Interviewer: A histidine in a loop of our target, a fungal CENP-V/GFA domain protein, meets both CDR2 and CDR3 of the starting nanobody.

The target is: MPTNGRCLCGDVKVQITTPISTLSSLVCHCANCKRRSGGVASYAFMVPKEHASITGDNHVNHSDPNTSSGKPMQRSMCSRCGSPVRIIEGHAPDVWCLQYGLFADEVELPRPKLELFRSKACGWVAEVGEDVKETQ

The nanobody is: EVQLVESGGGLVQPGGSLRLSCVGSGRILNGGIVGWYRQAPGQEPEFLARIVFDGMIVYADSVKGRFTISRDLAKSTVYLQMDYLKPEDTAVYYCNAAVFLSDEDAWGQGTQVTVSS

The predicted pose of the binder on its target:
């Protein structure tokens, strides 16, 4: 059953065509994930690209070449409202990381399966993932 | 210091099999993105296979059906089983581990695979 999501203003729309319960998901506490999301952690579904689609004229992409691996990270957002939408990690270009918040009030957001960089978490933030890693 | 060590390379006849291992210090191979690459002299590096957390696996078309990636989390080890080897598979094989959504990775030093009669 497909799951629909949207940016804050609604101009960027996202669809996942596989059941959300079958997806890999994560919460990440590293500094870059905090900066990209604007939160104290970043929450994302990891979706094979053939199982998701993004539409909307305001969906824009930023290629960040400044990575320690040398493989550019692709980060997208809505240019009208600023909502972060998708990250494509250069090591796995076939996987889209779609921000949990896109699906707020569309579905009951599941507990993330993987929690990364727990050692970087704010001290007042409880563990939430099913599988918790101090780094990865 | 995080390190990856490949092993299992060697000389094998065409049609033969080899199993490569990649052992990581700490738990670097237990999450994120772990992949195998190869490079022959004078050629660009070639992606072969990767495994992403939860076992999402991707193969390059050139090796699909002949190569199998797997992971033993208890041993912090990732394997590449290579079957029906051909002379064009001759290369140095590398494993790579990347932290998902991070800009950091680690590489092994490589293990030589040579396929010839």
């Amino acid at each position: 059953m497909p799951t629909n999501g949207r940016c804050l203003c609604g101009d960027v729309k996202v669809q996942i065509t596989t059941p959300i319960s079958t997806l890999s998901s994560l919460v990440c506490h590293c500094a870059n994930c905090k900066r990209r999301s604007g939160g104290v952690a970043s929450y994302a579904f990891m979706v094979p690209k053939e199982h998701a689609s993004i539409t909307g004229d305001n969906h824009v992409n930023h290629s960040d070449p400044n990575t320690s691996s040398g493989k550019p990270m692709q980060r997208s957002m809505c240019s009208r409202c600023g909502s972060p939408v998708r990250i494509i990690e250069g090591h796995a270009p076939d996987v889209w990381c779609l921000q949990y918040g896109l699906f707020a009030d569309e579905v009951e957001l599941p507990r993330p399966k993987l929690e990364l960089f727990r050692s970087k978490a704010c001290g007042w933030v409880a563990e939430v993932g099913e599988d918790v890693k101090e780094t990865q | 210091e995080v390190q990856l060590v490949e092993s299992g390379g060697g000389l094998v006849q065409p049609g033969g099999s080899l199993r490569l291992s990649c052992v990581g210090s700490g738990r670097i191979l237990n999450g994120g993105i772990v992949g195998w690459y190869r490079q022959a002299p004078g050629q660009e590096p070639e992606f072969l296979a990767r495994i992403v957390f939860d076992g999402m696996i991707v193969y390059a078309d050139s090796v699909k059906g002949r190569f199998t990636i797997s992971r033993d989390l208890a041993k912090s080890t990732v394997y590449l089983q290579m079957d029906y080897l051909k002379p064009e598979d001759t290369a140095v094989y590398y494993c790579n581990a990347a932290v998902f959504l991070s800009d950091e990775d680690a590489w092994g030093q490589g293990t030589q695979v040579t396929v010839s009669s």

How do we read the answers?

Designer: Every structure and binding effect here is computed, not measured. Numbering is sequential along each chain, so that histidine is His91. Mutated residues are the binder's, and their contact partners are the target's. The template is the best design so far.

Interviewer: Val52 in CDR2 has no steady contact. After Val52 to Pro, does the binder attach better?

Designer: No, it is predicted to attach less well, and no reliable pose emerges. Proline may distort the backbone supporting CDR2.

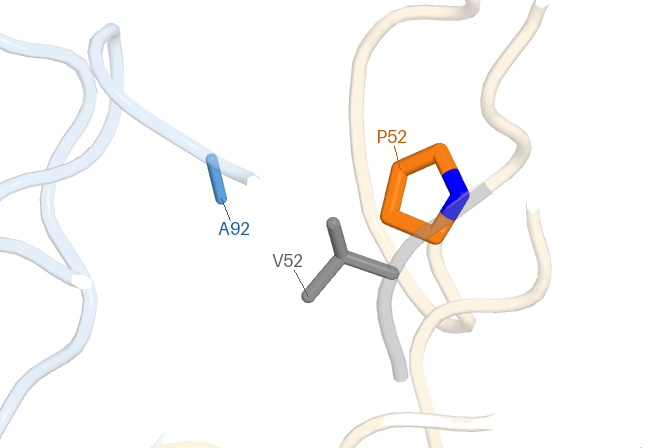
Val52 to Pro near target Ala92, with the old side chain gray, the new orange and the target blue. The close-ups each come from a single predicted structure, whose polar contacts are dashed; the discussion ignores those that don't recur across predictions.

Interviewer: Ile28 makes no lasting contact, while Asp103 meets Thr67 and hydrogen-bonds through its backbone to Ser68 and Ser69. True or false: Ile28 to Leu with Asp103 to Glu strengthens binding.

Designer: False; predicted binding is essentially unchanged. Leu28 stays clear, and Glu103 keeps the same partners, probably because those bonds depend on backbone.

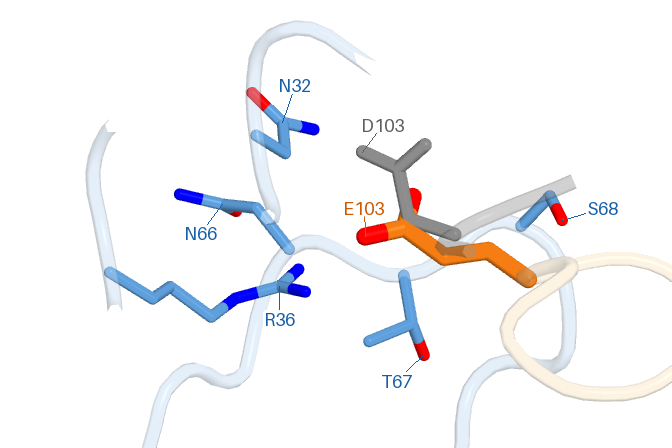
Asp103 to Glu beside target Thr67 and Ser68.

Interviewer: Asp105 in CDR3 rests on His91. Would Asp105 to Phe bind weaker or stronger?

Designer: Probably neither, by prediction. Phe105 lies against Ser69 instead. Neighboring binder residues gain hydrogen bonds to Gln136 and Ser68 but lose one to Ser69, perhaps an even trade.

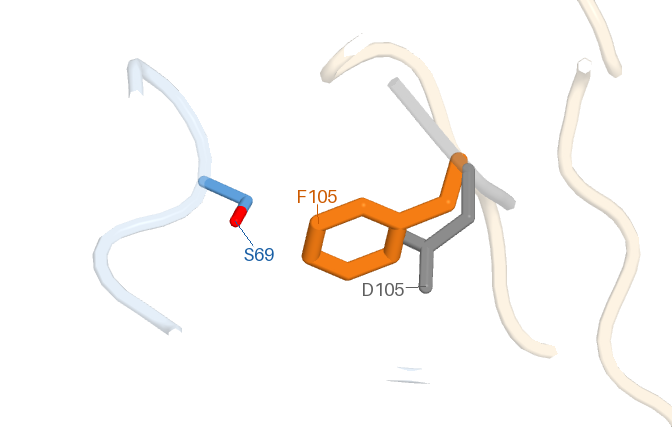
Asp105 to Phe near target Ser69, with the old binder overlaid on the new pose.

Interviewer: Phe53 contacts Met46 and Leu114, Glu104 grazes Ser68, and Asp105 meets His91. Do Phe53 to Tyr, Glu104 to Ile and Asp105 to Asn improve attachment?

Designer: No, it is modelled about as before. Tyr53 keeps only Leu114, Ile104 brushes Gln136, and Asn105 loses contact, so the lost interactions seem dispensable here.

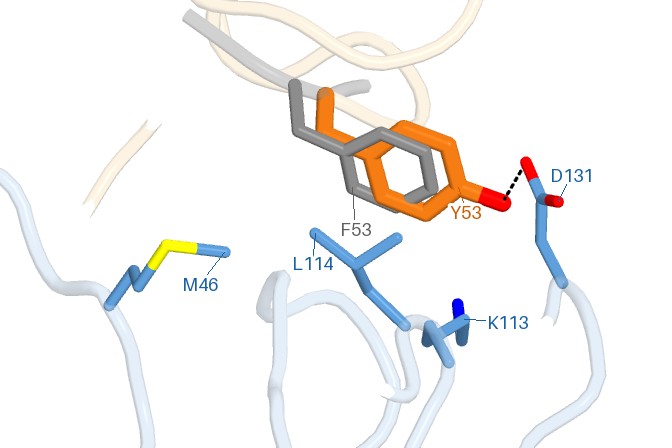
Phe53 to Tyr near target Met46 and Leu114.

Interviewer: Ala98 sits against His91. True or false: Ala98 to Pro strengthens binding.

Designer: False; predicted binding weakens, with no trustworthy pose. Proline lacks a backbone NH and may disrupt the base of CDR3.

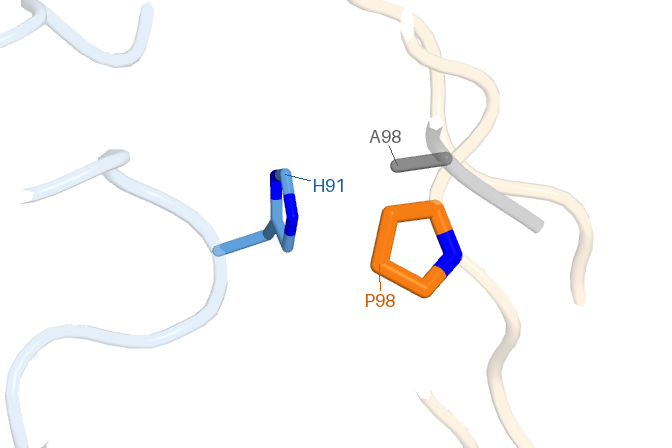
Ala98 to Pro beside target His91.

Interviewer: Asn30 has no steady partner, Ile33 skims His91 and Ala92, and Asp54 hydrogen-bonds to Ser24. Weaker or stronger with Asn30 to Tyr, Ile33 to Val and Asp54 to Glu?

Designer: Roughly equal, computationally. Tyr30 grazes Gln136, Val33 settles on His91, and Glu54 lets go of Ser24, suggesting that bond is not essential.

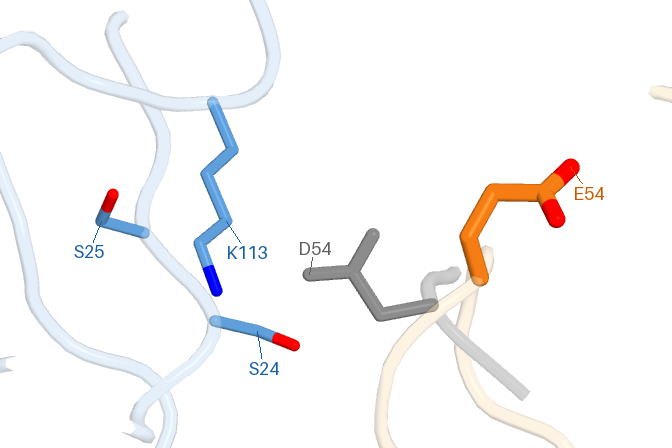
Asp54 to Glu near target Ser24 and Lys113.

Interviewer: Arg50 bonds to His91's backbone, touches Ala92 and forms a salt bridge with Asp94. Val58 also meets Asp94, and Ser102 brushes Glu89. Do Arg50 to Val, Val58 to Glu and Ser102 to Arg help attachment?

Designer: No, predicted attachment worsens and the pose is uncertain. Valine cannot make that side-chain hydrogen bond, and Glu58 might repel Asp94, but no single culprit is isolated.

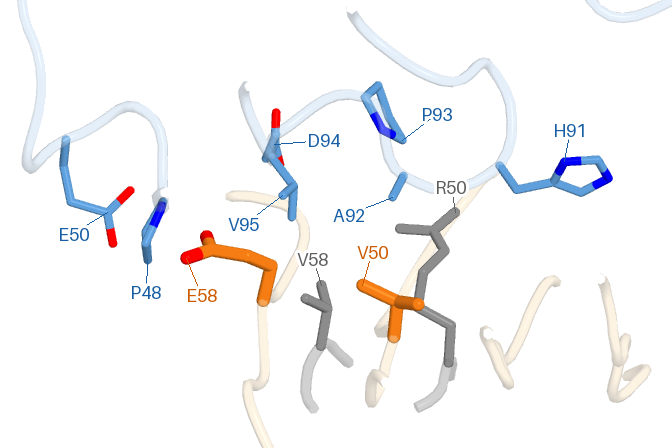
Arg50 to Val and Val58 to Glu near target His91, Ala92 and Asp94.

Interviewer: Asn30 is unengaged, Ile33 skims His91 and Ala92, and Asn96 grazes His91. True or false: Asn30 to Phe, Ile33 to Met and Asn96 to Thr strengthen binding.

Designer: False; computed binding hardly moves. Phe30 brushes Asp131 and Lys133, Met33 rests on Ala92, and Thr96 makes no steady contact. These positions appear tolerant.

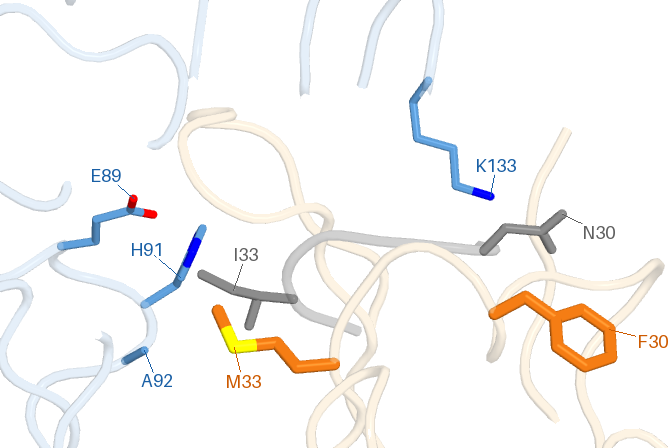
Asn30 to Phe and Ile33 to Met near target Ala92 and Lys133.

Interviewer: In CDR2, Met56 touches Pro48 and Val58 touches Asp94. Would Met56 to Tyr with Val58 to Phe bind weaker or stronger?

Designer: Stronger, the prediction says, so this becomes the template. Tyr56 covers Ser24, Met46 and Pro48, hydrogen-bonding to the backbones of the first two. Phe58 spans Pro48, Asp94 and Val95, and the binder's Val52 now reaches Val95. The rings plausibly fill this largely nonpolar patch better, though their shares cannot be separated.

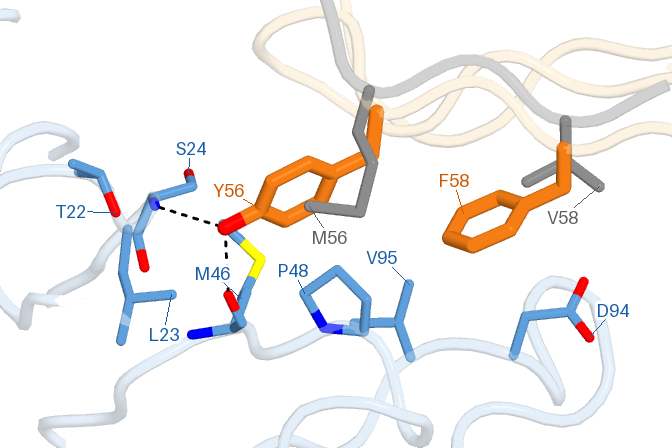
Met56 to Tyr and Val58 to Phe against target Ser24, Met46, Pro48 and Val95.

Interviewer: With those rings so placed and Val99 on Gln136, do Tyr56 to Phe, Phe58 to Lys and Val99 to Ile improve attachment?

Designer: No, it is predicted about as before. Phe56 loses the hydrogen bonds but adds Val95, Lys58 keeps only Asp94, and Ile99 adds Phe117. Packing at 56 may matter more than the hydroxyl.

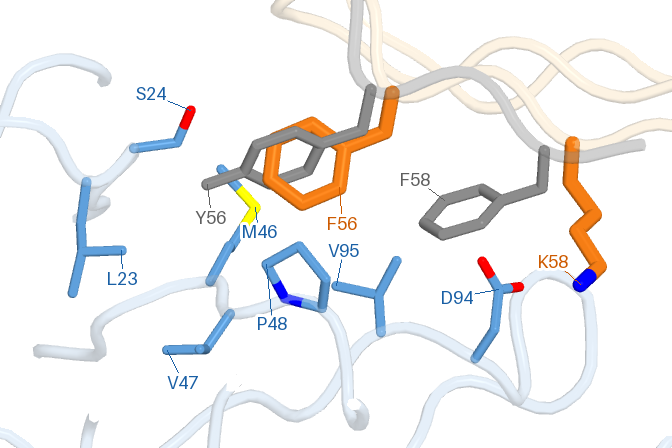
Tyr56 to Phe and Phe58 to Lys near target Met46, Pro48 and Asp94.

Interviewer: Arg50 still engages His91, Ala92 and Asp94. True or false: Arg50 to Gln strengthens binding.

Designer: False; modelled binding is essentially unchanged. Gln50 keeps the bond to His91's backbone, so the lost salt bridge seems expendable.

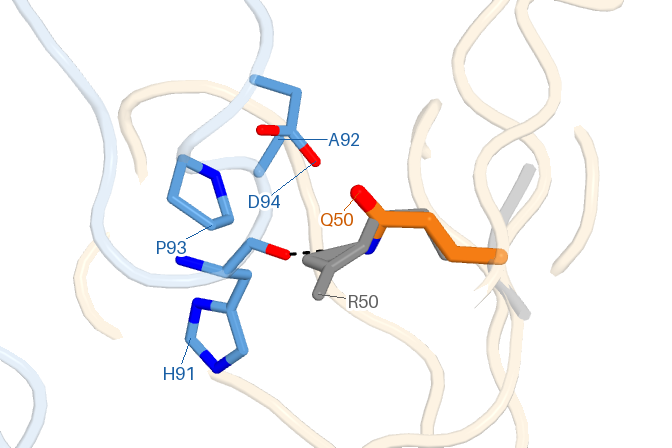
Arg50 to Gln beside target His91 and Asp94.

Interviewer: Phe100 nestles among Leu26, Met46, Glu89 and Cys97, Asp54 bonds to Ser24, and Asp105 now bonds to His91. Weaker or stronger with Asp54 to Glu, Phe100 to Tyr and Asp105 to Pro?

Designer: Far weaker, by prediction, with no credible pose. Glu54 was tolerated earlier, so suspicion falls on burying a hydroxyl at 100 or kinking CDR3 with proline.

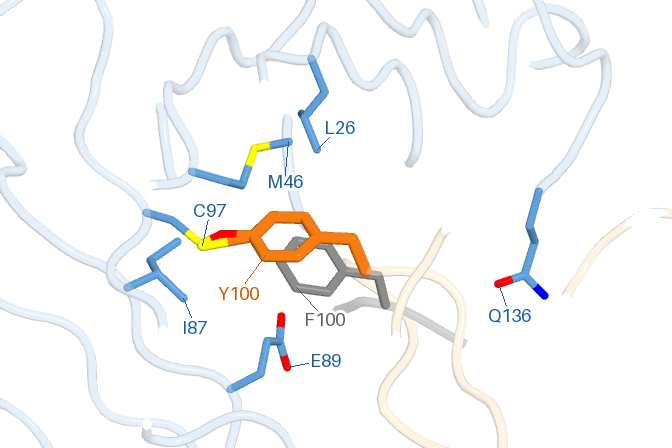
Phe100 to Tyr among target Leu26, Met46, Glu89 and Cys97.

Interviewer: Leu101 touches Cys33 in this template. After Leu101 to Tyr, does the binder attach better?

Designer: No, about as before in the model. Tyr101 adds Leu26, Cys28, Ile87 and Cys97, and its backbone bonds to Glu89. The cost of burying its hydroxyl may cancel the extra packing.

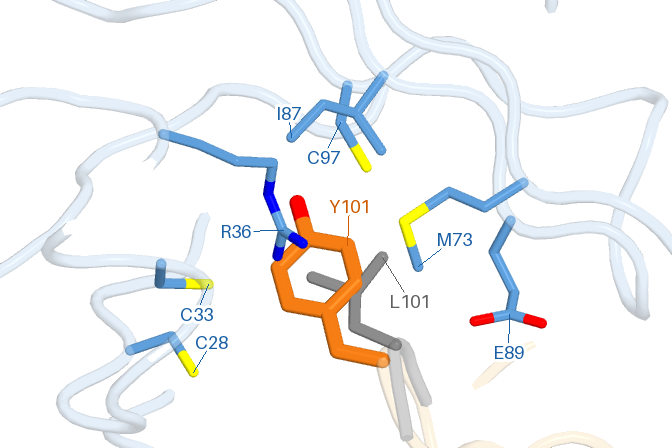
Leu101 to Tyr among target Cys28, Cys33, Ile87 and Cys97.

Interviewer: Arg50 holds His91 and Asp94, Phe58 covers Pro48 and Val95, and Phe100 fills its pocket by Leu26. True or false: Arg50 to Lys, Phe58 to Val and Phe100 to Leu strengthen binding.

Designer: False; predicted binding gets much weaker, leaving no dependable pose. Positions 50 and 58 have tolerated other changes, so I suspect leucine underfills the pocket, though that is unproven.

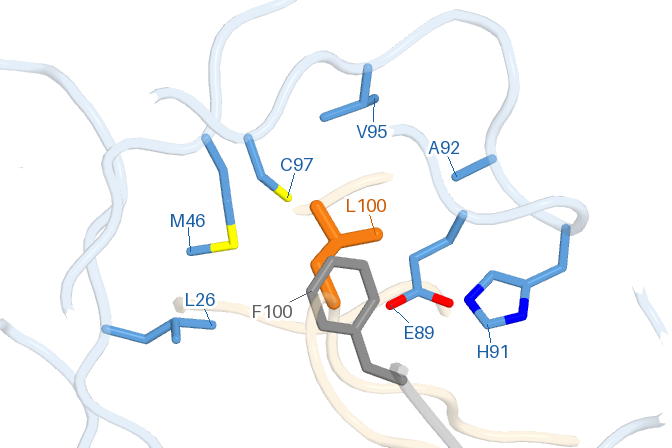
Phe100 to Leu among target Leu26, Met46 and Cys97.

Interviewer: Gly55 in CDR2 has no steady contact. Would Gly55 to Glu bind weaker or stronger?

Designer: Stronger, most likely, and the prediction makes it the new template. Glu55 hydrogen-bonds to Ser24 and forms a salt bridge with Lys113, apparently reaching polar partners that glycine cannot.

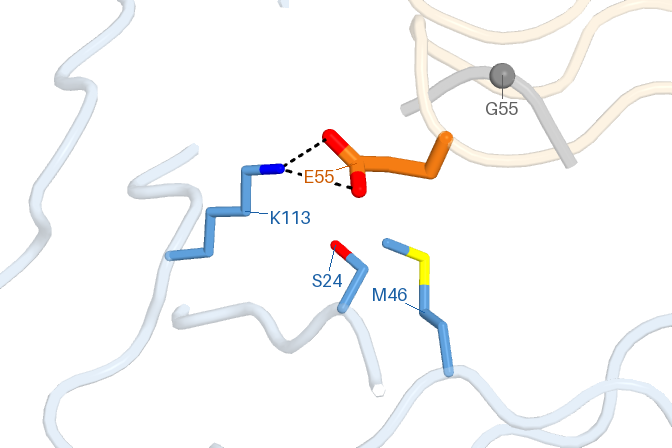
Gly55 to Glu near target Ser24 and Lys113.

Interviewer: Asp105 now touches Ser69 and hydrogen-bonds to His91. After Asp105 to Glu, does the binder attach better?

Designer: Yes, it is predicted to, and Glu105 joins the template. Its partners are unchanged, so the contacts don't explain the gain.

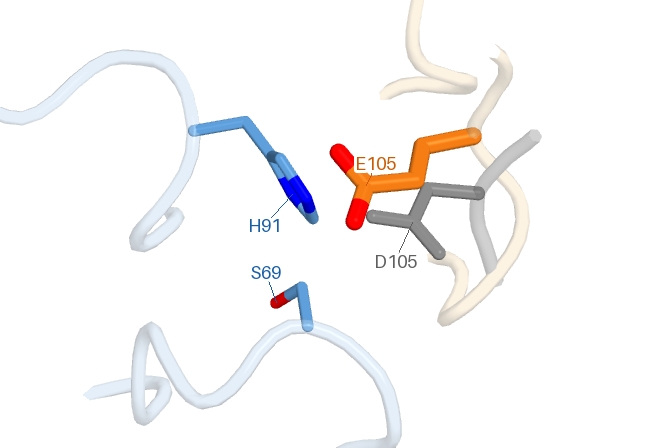
Asp105 to Glu beside target Ser69 and His91.

Interviewer: Gly32 grazes Gln136, Tyr56 bonds to Ser24 and Met46, and Phe100 occupies its pocket, its backbone bonded to Gln136. True or false: Gly32 to Leu, Tyr56 to Arg and Phe100 to Leu strengthen binding.

Designer: False; computed binding drops sharply, and no convincing pose remains. Leu100 is again a suspect, but crowding at 32 or losing the ring at 56 could also be responsible.

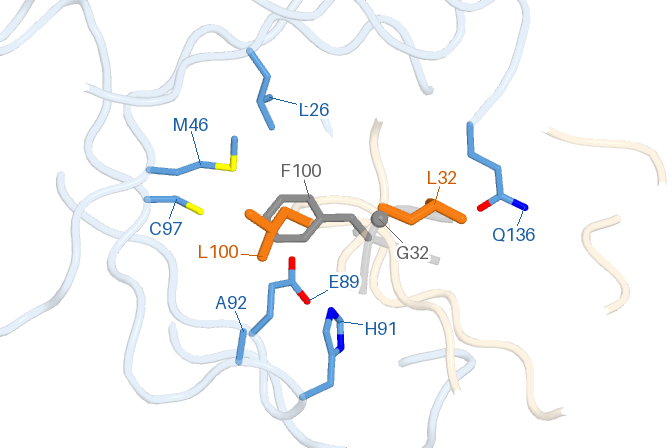
Gly32 to Leu and Phe100 to Leu near target Leu26, Met46 and Gln136.

Interviewer: Arg50 engages His91, Ala92 and Asp94. Leu101 now touches Cys28 and Met73, its backbone bonded to Glu89, and Ser102 skims Glu89, His91 and Phe117. Weaker or stronger with Arg50 to Gln, Leu101 to Phe and Ser102 to Gly?

Designer: Stronger, by prediction, so all three are kept. Gln50 retains the His91 bond, and Gly102 makes only glancing contact. Phe101 extends its packing to Leu26, Cys33, Ile87, Glu89 and Cys97. It may fill this cysteine-rich hollow without tyrosine's hydroxyl penalty, but its effect is not isolated.

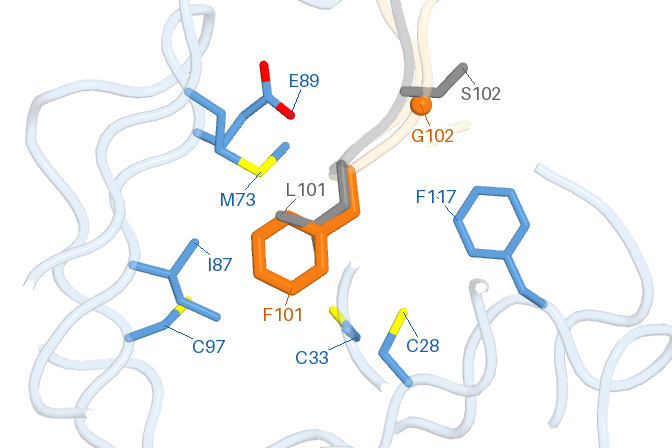
Leu101 to Phe and Ser102 to Gly near target Cys28, Cys33, Met73 and Glu89.

Interviewer: Which design is best overall?

Designer: That one, with a confidently modelled interface and far better predicted binding than the start. It carries Gln50, Glu55, Tyr56, Phe58, Phe101, Gly102 and Glu105.

Its sequence is: EVQLVESGGGLVQPGGSLRLSCVGSGRILNGGIVGWYRQAPGQEPEFLAQIVFDEYIFYADSVKGRFTISRDLAKSTVYLQMDYLKPEDTAVYYCNAAVFFGDEEAWGQGTQVTVSS

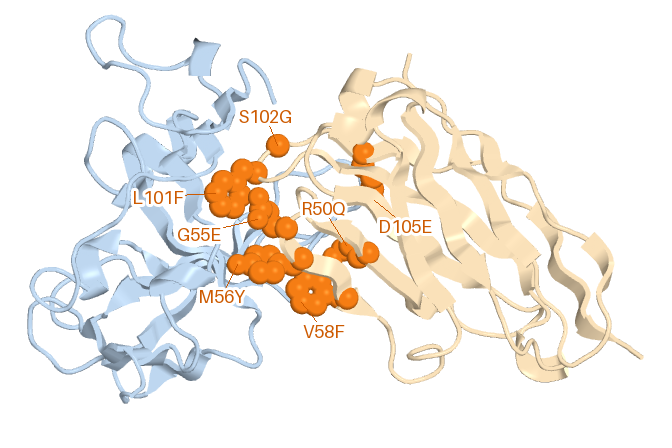
The final complex, with the target pale blue, the binder pale orange and mutated side chains as orange spheres.

Interviewer: What does this target want from a binder?

Designer: The predictions favor phenylalanines at binder positions 100 and 101, filling the hydrophobic surface around the target's Leu26 and Cys97, and aromatic packing from 56 and 58 around Pro48. They favor a donor at 50 for His91's backbone, glutamate at 105 beside His91, and glutamate at 55 near Ser24, although its Lys113 salt bridge is absent from the final model. They argue against proline at 52 or 98, and for caution at 100, since every variant replacing that phenylalanine fares far worse, albeit always alongside other mutations.